The target is acyl carrier protein from Candidatus Mesenet.

Target sequence: MAELDAMNESIESRVKEIISNQFKKDINQLSASSTFNDLGADSLDTVEVIMAVEDAFGISISDDDAQKMQNLGDIVKYIEHKSN

Starting minibinder sequence: SARGLARRAVREAEAEGEEIPDDVEEARRELREVLKLLTLRRQLKLGRFVHEYVRKGELEKAVRAIRAVRRAVELPGEPSDETVEAILEEVAQ

The predicted pose of the binder on its target:
């Protein structure tokens, strides 16, 4: 059976899952204000999160836009703008 | 020139003769070390190249790019955006 009801999550919840998987953090430890620095991200983590977001949401994030993304909330806002 | 530096970096990395890993995780570990030496813009250029060629099943090209960029960083001065692009173009051929 498709898990569509379980997947009726906000963009924020989907981004939290991506970040949780990358950093091995419990989703409940993440908030919109969580920064890559707070998570202990290195350069590969940052690049991989950006690419995972692109893949999950079917979008392209320019190098310039990626440089502006400092926290989980920035990523969510970007996806919201691109989705519509 | 960026093109001359790129050709030098590719040739010197290949001359070191390291075996190409057949394990994506080993390539990711090499990438992680090189990314520490780059600005975000260059990290994204290299990271996206590696991602694309791993996805295509062309791990050898991904590793060659990682190693060539690493070699370029070992030359005096940080590699420019143009030099990194030229390396990626050279490896893609």
């Amino acid at each position: 059976m498709a898990e569509l009801d379980a997947m009726n999550e906000s963009i924020e919840s989907r981004v939290k899952e991506i970040i949780s998987n990358q950093f091995k953090k419990d989703i409940n430890q993440l908030s919109a204000s969580s920064t890559f620095n707070d998570l202990g991200a290195d350069s590969l983590d940052t690049v991989e999160v950006i690419m995972a977001v692109e893949d999950a949401f079917g979008i392209s994030i320019s190098d310039d836009d990626a440089q502006k993304m400092q926290n989980l909330g920035d990523i969510v806002k970007y996806i919201e703008h691109k989705s519509n | 020139s960026a093109r001359g530096l790129a050709r030098r970096a590719v040739r010197e990395a290949e001359a070191e003769g390291e075996e190409i890993p057949d394990d994506v995780e080993e390539a990711r570990r090499e990438l992680r070390e090189v990314l520490k030496l780059l600005t975000l813009r260059r990290q994204l250029k290299l990271g996206r190249f590696v991602h694309e060629y791993v996805r295509k099943g062309e791990l050898e090209k991904a590793v060659r790019a990682i190693r060539a960029v690493r070699r370029a960083v070992e030359l005096p001065g940080e590699p420019s955006d143009e030099t990194v692009e030229a390396i990626l173009e050279e490896v893609a051929q």

Every structure and binding outcome here is a prediction drawn from a modelled interface, not a measurement.

## Design 1

What does swapping the binder's arginine 32 to lysine, arginine 41 to proline and leucine 44 to lysine do to binding? It weakens predicted binding, so the starting design remains the parent.

In the parent, Arg32 and Arg41 form salt bridges with target Asp42 and Asp64 respectively, and binder Leu44 rests against target Val47, Ile50 and Asp63. The variant cannot be placed reliably. Proline may disturb the binder's third helix, though any of the swaps could be responsible.

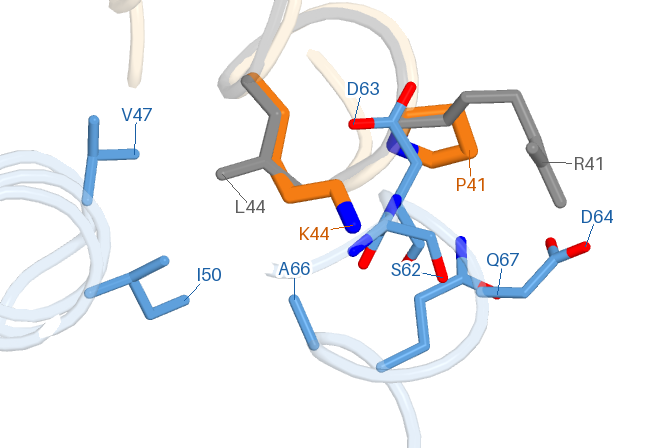
Leucine 44 to lysine and arginine 41 to proline on the parent's pose, with old side chains gray, new ones orange, and target residues including Val47 and Asp64 blue. Dashes in these pictures mark polar contacts in a single prediction; the discussion ignores those that don't recur across predictions.

## Design 2

Does arginine 48 to histidine strengthen the binder's hold? No, predicted binding gets weaker.

From the third helix, Arg48 lies against target Met51, pairs with Glu54 and Asp63, and hydrogen bonds to the Ile61 backbone. The variant's pose is uncertain, but histidine, shorter and mostly neutral, probably cannot serve this acidic patch as well.

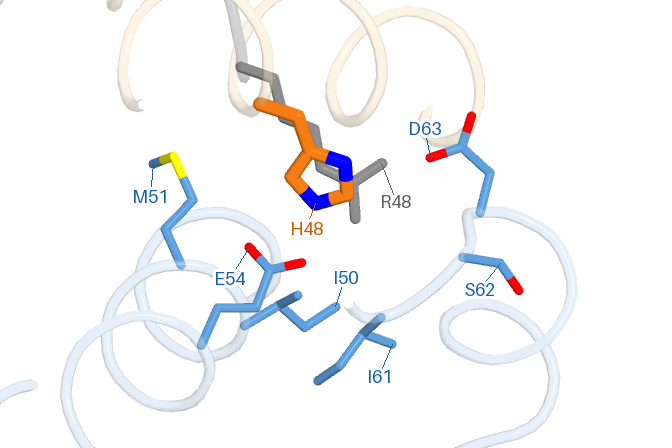
Arginine 48 to histidine, near target Met51, Glu54 and Asp63.

## Design 3

Do arginine 28 to valine, arginine 32 to glutamine and arginine 41 to glutamate leave the binder better or worse than the parent? Worse, by prediction.

Salt bridges to target Glu48, Asp42 and Asp64 disappear, and binder Leu31 loses touch with target Leu44. Glu41 hydrogen bonds to target Gln67 but brings negative charge close to Asp63 and Asp64. Lost attraction and added repulsion may both contribute.

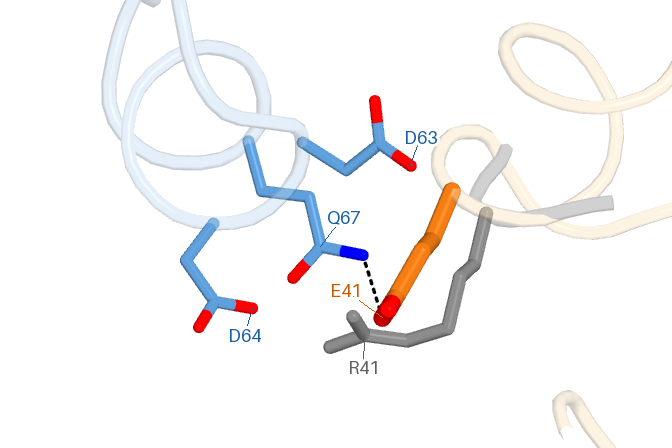
Arginine 41 to glutamate, beside target Asp63, Asp64 and Gln67.

## Design 4

Does swapping the binder's leucine 35 to phenylalanine favour binding or disfavour it? The prediction favours it, and this design becomes the parent.

Leu35, on the second helix, sits against target Ser43 and Leu44. The larger ring keeps those contacts and reaches Val47, plausibly burying more nonpolar surface. Binder Arg41 also gains a hydrogen bond to target Gln67.

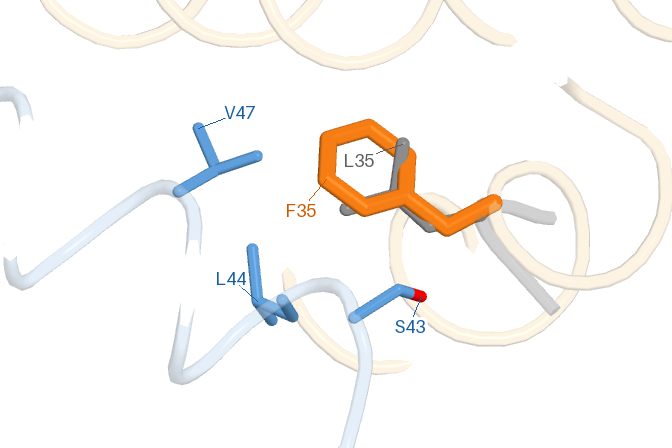
Leucine 35 to phenylalanine, with target Ser43, Leu44 and Val47.

## Design 5

What's the likely effect of glycine 47 to methionine and histidine 51 to valine in the binder? Likely a loss in predicted binding, so neither is kept.

Where glycine only grazes the target, Met47 lies across target Leu44, Val47, Glu48 and Met51. However, Val51 lacks histidine's hydrogen bond to target Asp55, and binder Leu44 leaves target Ile50. Added contact alone seems no guarantee of improvement.

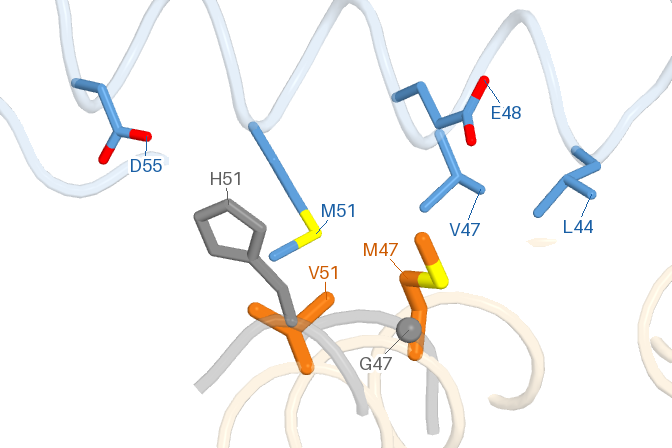
Glycine 47 to methionine and histidine 51 to valine, near target Val47, Met51 and Asp55.

## Design 6

What happens to binding when the binder takes arginine 32 to glutamate and phenylalanine 35 to tryptophan? It is predicted to weaken sharply.

No dependable pose emerges. Glutamate could repel target Asp42, the arginine's partner, while tryptophan may be too bulky for phenylalanine's place against target Ser43, Leu44 and Val47. These effects cannot be separated here.

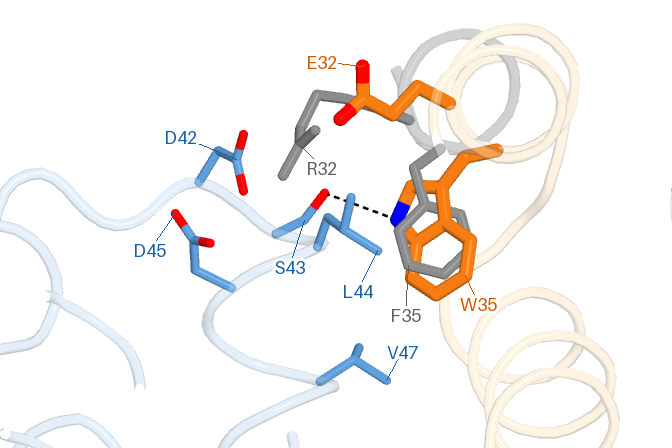
Phenylalanine 35 to tryptophan and arginine 32 to glutamate, near target Asp42, Leu44 and Val47.

## Design 7

Does arginine 48 to leucine tighten the binder's grip? No, modelled binding gets much weaker.

Leucine might suit target Met51, but it cannot replace arginine's bonds to Glu54, Asp63 and the Ile61 backbone. Although the pose is unresolved, this result and the histidine one suggest that the position needs a long, positive side chain.

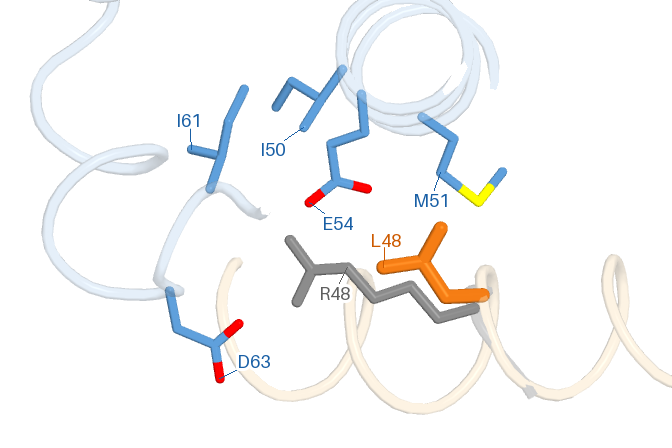
Arginine 48 to leucine on the parent's pose, near target Met51, Glu54 and Asp63.

## Design 8

Is the binder better or worse off with leucine 44 to arginine and histidine 51 to arginine? Far better, the prediction says, and both swaps pass into the new parent.

Arg44 gives up leucine's contact with target Ile50, but forms salt bridges with Glu54 and Asp63 and hydrogen bonds to the backbone of Ile61 and Ser62. Arg51 turns a hydrogen bond with target Asp55 into a salt bridge and bonds to the Met51 backbone.

Nearby, binder Arg41 trades target Asp64 and Gln67 for Asp63, which binder Lys45 releases. Both new arginines appear suited to this acidic surface, though their shares of the gain are unknown.

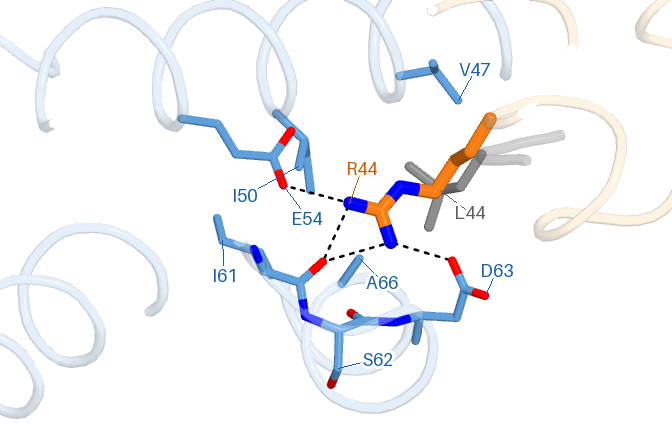
Leucine 44 to arginine, among target Glu54, Ile61, Ser62 and Asp63.

## Design 9

Do the binder swaps leucine 31 to isoleucine, glutamine 43 to serine and arginine 44 to asparagine favour binding or disfavour it? They strongly disfavour it in the model.

The parent's Leu31 touches target Leu44, its Gln43 hydrogen bonds to target Ser43, and its Arg44 bridges target Glu54 and Asp63. Serine and asparagine may fall short of those partners, but without a trustworthy pose this remains a guess.

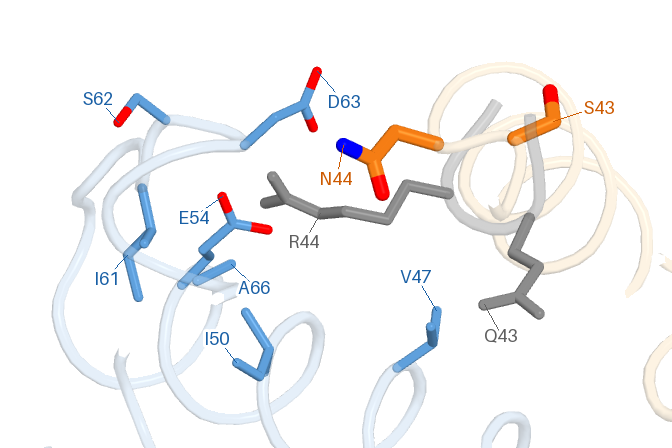
Arginine 44 to asparagine and glutamine 43 to serine on the parent's pose, with target Glu54 and Asp63.

## Design 10

What should we expect from the binder's arginine 32 to valine? A large loss in predicted binding.

Valine still touches target Leu44 but loses the salt bridges to Asp42 and Asp45. Binder Arg28 picks up Asp45, apparently without making up the difference. This lone swap suggests that position 32 needs charge and reach as well as packing.

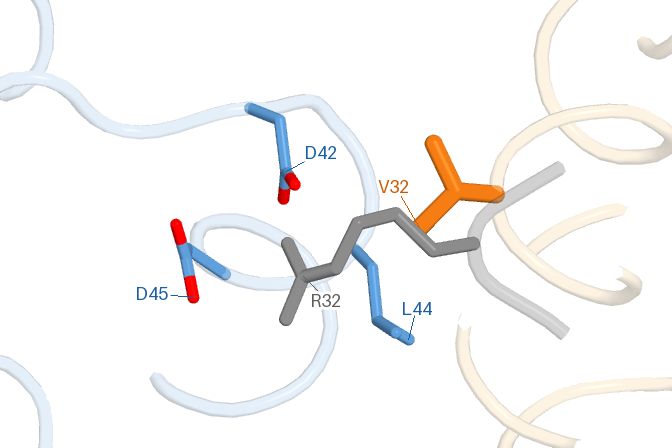
Arginine 32 to valine, beside target Asp42, Leu44 and Asp45.

## Design 11

What does the binder's arginine 44 to lysine do to binding? It weakens it, as computed.

Lysine keeps the bonds to target Glu54 and the Ile61 backbone but loses Asp63 and Ser62. Elsewhere, binder Arg32 lets go of target Asp45. Since the charge is unchanged, arginine's advantage probably lies in its broad guanidinium tip, which donates hydrogen bonds in several directions.

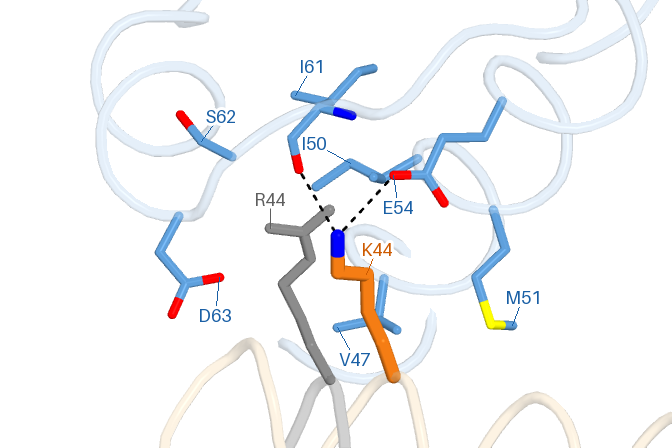
Arginine 44 to lysine, near target Glu54, Ile61, Ser62 and Asp63.

## Design 12

Do phenylalanine 35 to leucine and leucine 40 to isoleucine strengthen the binder's hold? No, predicted binding falls steeply.

Restoring Leu35 removes the ring that reaches target Val47, undoing an earlier gain. Isoleucine branches nearer the backbone than Leu40 and may fit differently against target Gln67. The pose is too uncertain to explain so large a loss.

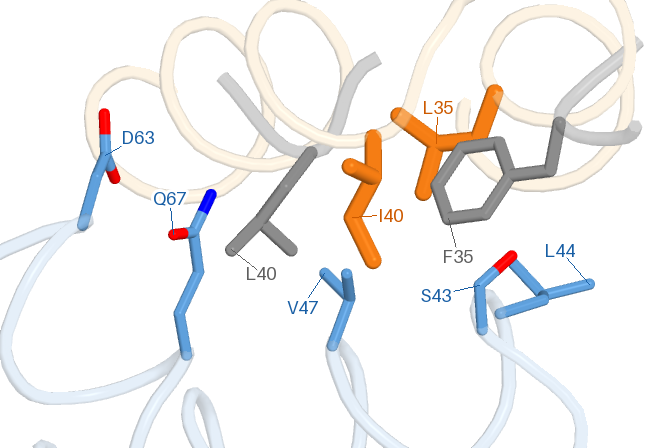
Phenylalanine 35 to leucine and leucine 40 to isoleucine, with target Leu44, Val47 and Gln67.

## Design 13

Do arginine 28 to isoleucine, arginine 41 to glutamine and glycine 47 to isoleucine leave the binder better or worse? Much worse, by prediction.

Positions 28 and 41 lose their salt bridges to target Glu48 and Asp63. Ile47 adds packing around target Val47 and Met51, yet binder Arg51 loses its backbone hydrogen bond and binder Arg55 parts from target Asp55. Bulk at position 47 may displace its neighbours, compounding the lost charge.

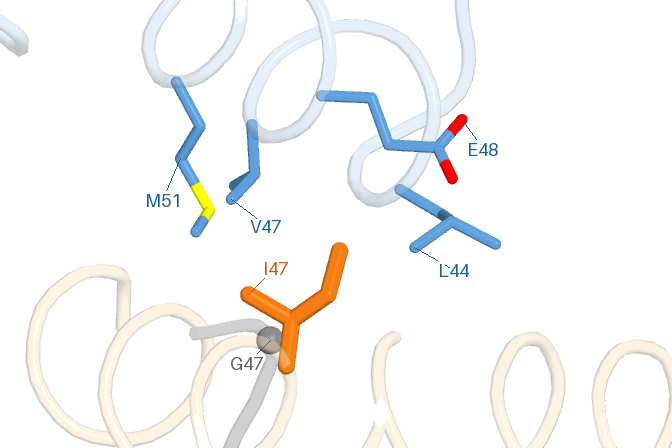
Glycine 47 to isoleucine, with target Leu44, Val47, Glu48 and Met51.

## Design 14

Does the binder's phenylalanine 35 to asparagine help binding or hinder it? It greatly hinders modelled binding.

Phenylalanine covers target Ser43, Leu44 and Val47, whereas asparagine merely brushes Ser43 and Leu44. A small polar amide is probably a poor cover for this largely nonpolar patch.

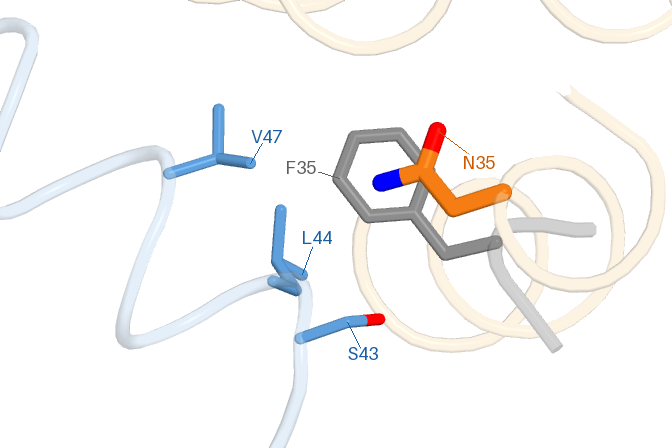
Phenylalanine 35 to asparagine, beside target Ser43, Leu44 and Val47.

## Design 15

What's the likely effect of arginine 32 to asparagine, glutamine 43 to tyrosine and glycine 47 to leucine in the binder? A large drop in expected binding.

The model cannot settle on a placement. Asparagine cannot form arginine's salt bridges with target Asp42 and Asp45, tyrosine may forfeit the hydrogen bond to target Ser43, and leucine may crowd target Met51. No single swap can be blamed.

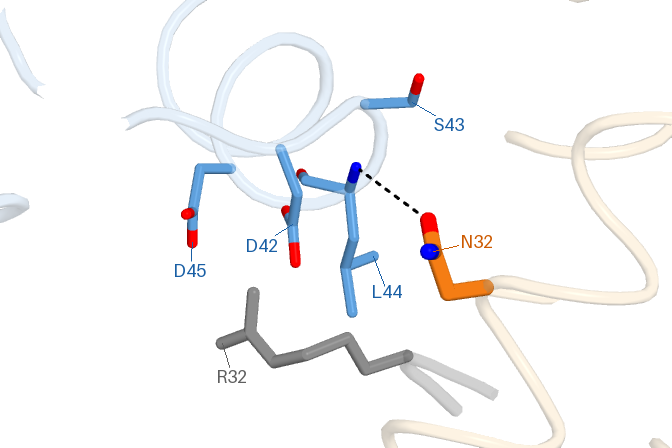
Arginine 32 to asparagine, near target Asp42, Leu44 and Asp45.

## Design 16

What does the binder's arginine 44 to isoleucine do to binding? It weakens predicted binding greatly.

Isoleucine leans on target Asp63 but makes none of arginine's polar bonds. Binder Lys45 regains Asp63 and binder Arg48 bonds to the target's Ile61 backbone, yet these neighbours seem unable to stand in for Arg44.

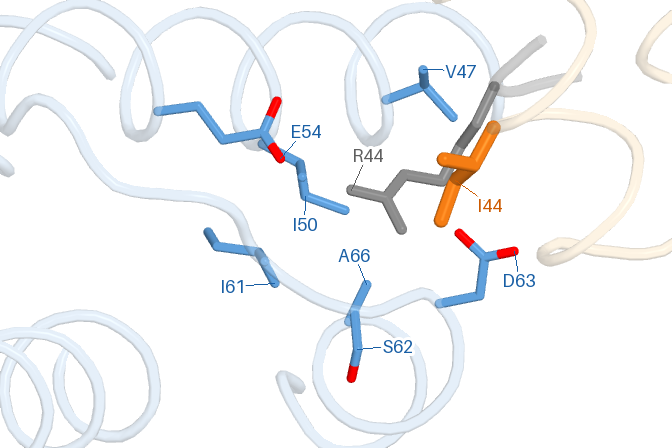
Arginine 44 to isoleucine, among target Glu54, Ile61, Ser62 and Asp63.

## Design 17

Do phenylalanine 35 to isoleucine, leucine 40 to phenylalanine and proline 79 to valine strengthen the binder's hold? Yes, predicted binding improves, and the design becomes the parent with all three swaps.

Ile35 keeps target Ser43 and Leu44 but gives up Val47. Phe40 retains target Gln67 and adds Ala66, while binder Arg28 gains packing against target Leu44. Loop position 79 has no lasting target contact before or after. The new packing may outweigh what is lost, but no swap is tested alone.

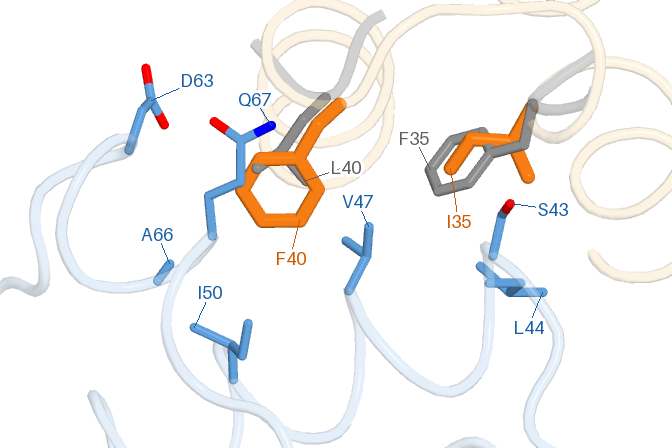
Leucine 40 to phenylalanine and phenylalanine 35 to isoleucine, with target Ser43, Leu44, Ala66 and Gln67.

## Design 18

Do the binder swaps arginine 32 to serine, isoleucine 35 to glutamine and glutamine 43 to leucine favour binding or disfavour it? The prediction disfavours them heavily.

There is no reliable pose, but each swap removes chemistry the parent uses: positive charge at target Asp42 and Asp45, a nonpolar surface at target Leu44, and hydrogen bonding at target Ser43. The losses plausibly add up.

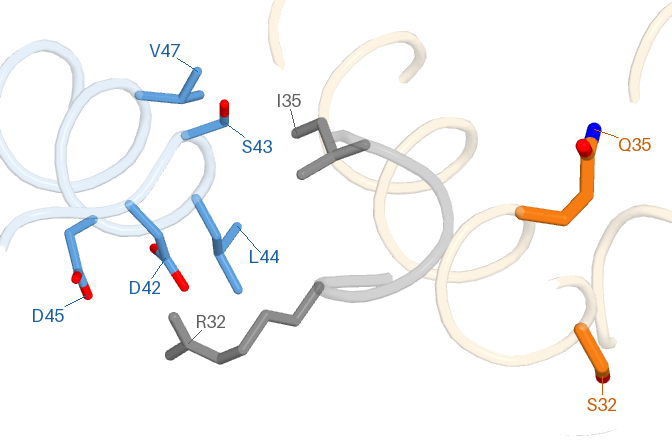
Arginine 32 to serine and isoleucine 35 to glutamine on the parent's pose, near target Asp42, Leu44 and Asp45.

## Design 19

What is likely to follow from the binder's phenylalanine 40 to glutamate and arginine 55 to methionine? A large loss in predicted binding, so the parent stays.

Glu40 scarcely reaches target Gln67 and leaves Ala66, while Met55 abandons the salt bridge to target Asp55. Binder Arg44 also loses target Ser62 and Asp63. Poorer packing and a less positive face probably both count against the design.

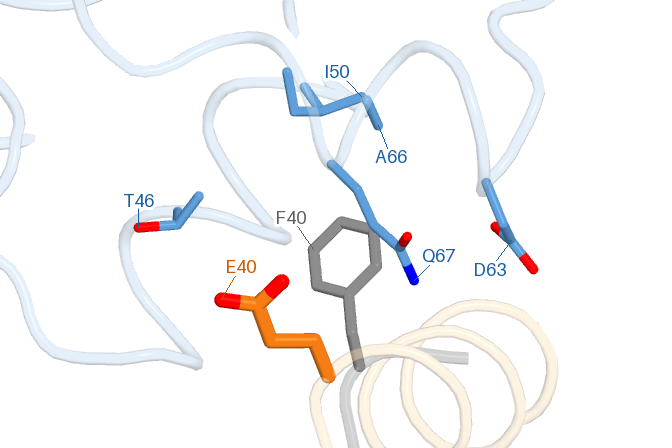
Phenylalanine 40 to glutamate, near target Asp63, Ala66 and Gln67.

## What the target wants

Design 17 is the best overall, with a confidently modelled interface and far better predicted binding than the start. It carries Ile35, Phe40, Arg44, Arg51 and Val79.

Final sequence: SARGLARRAVREAEAEGEEIPDDVEEARRELREVIKLLTFRRQRKLGRFVREYVRKGELEKAVRAIRAVRRAVELPGEVSDETVEAILEEVAQ

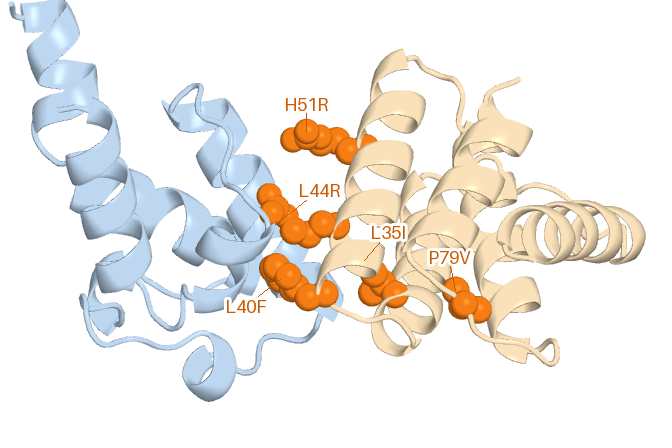
The final complex, with the target pale blue, the binder pale orange and side chains that differ from the start as orange spheres.

The predictions favour an arginine-rich face on the binder's second and third helices. Single swaps support Arg32 at target Asp42 and Asp45, Arg44 at target Glu54, Asp63 and the nearby backbone, and Arg48 at target Asp63. Binder Arg28, Arg41, Arg51 and Arg55 also meet acidic partners, though their evidence comes from combined swaps, as does that for Gln43 and its hydrogen bond to target Ser43.

Among these charges, the predictions favour sizeable nonpolar side chains at binder position 35, over target Ser43 and Leu44, and probably at position 40, against target Ala66 and Gln67. They argue against a small polar residue at 35 and against replacing the central arginines, even with lysine at 44. More tentatively, they discourage acidic residues at 32, 40 or 41, proline within the third helix, and bulk in place of binder Gly47.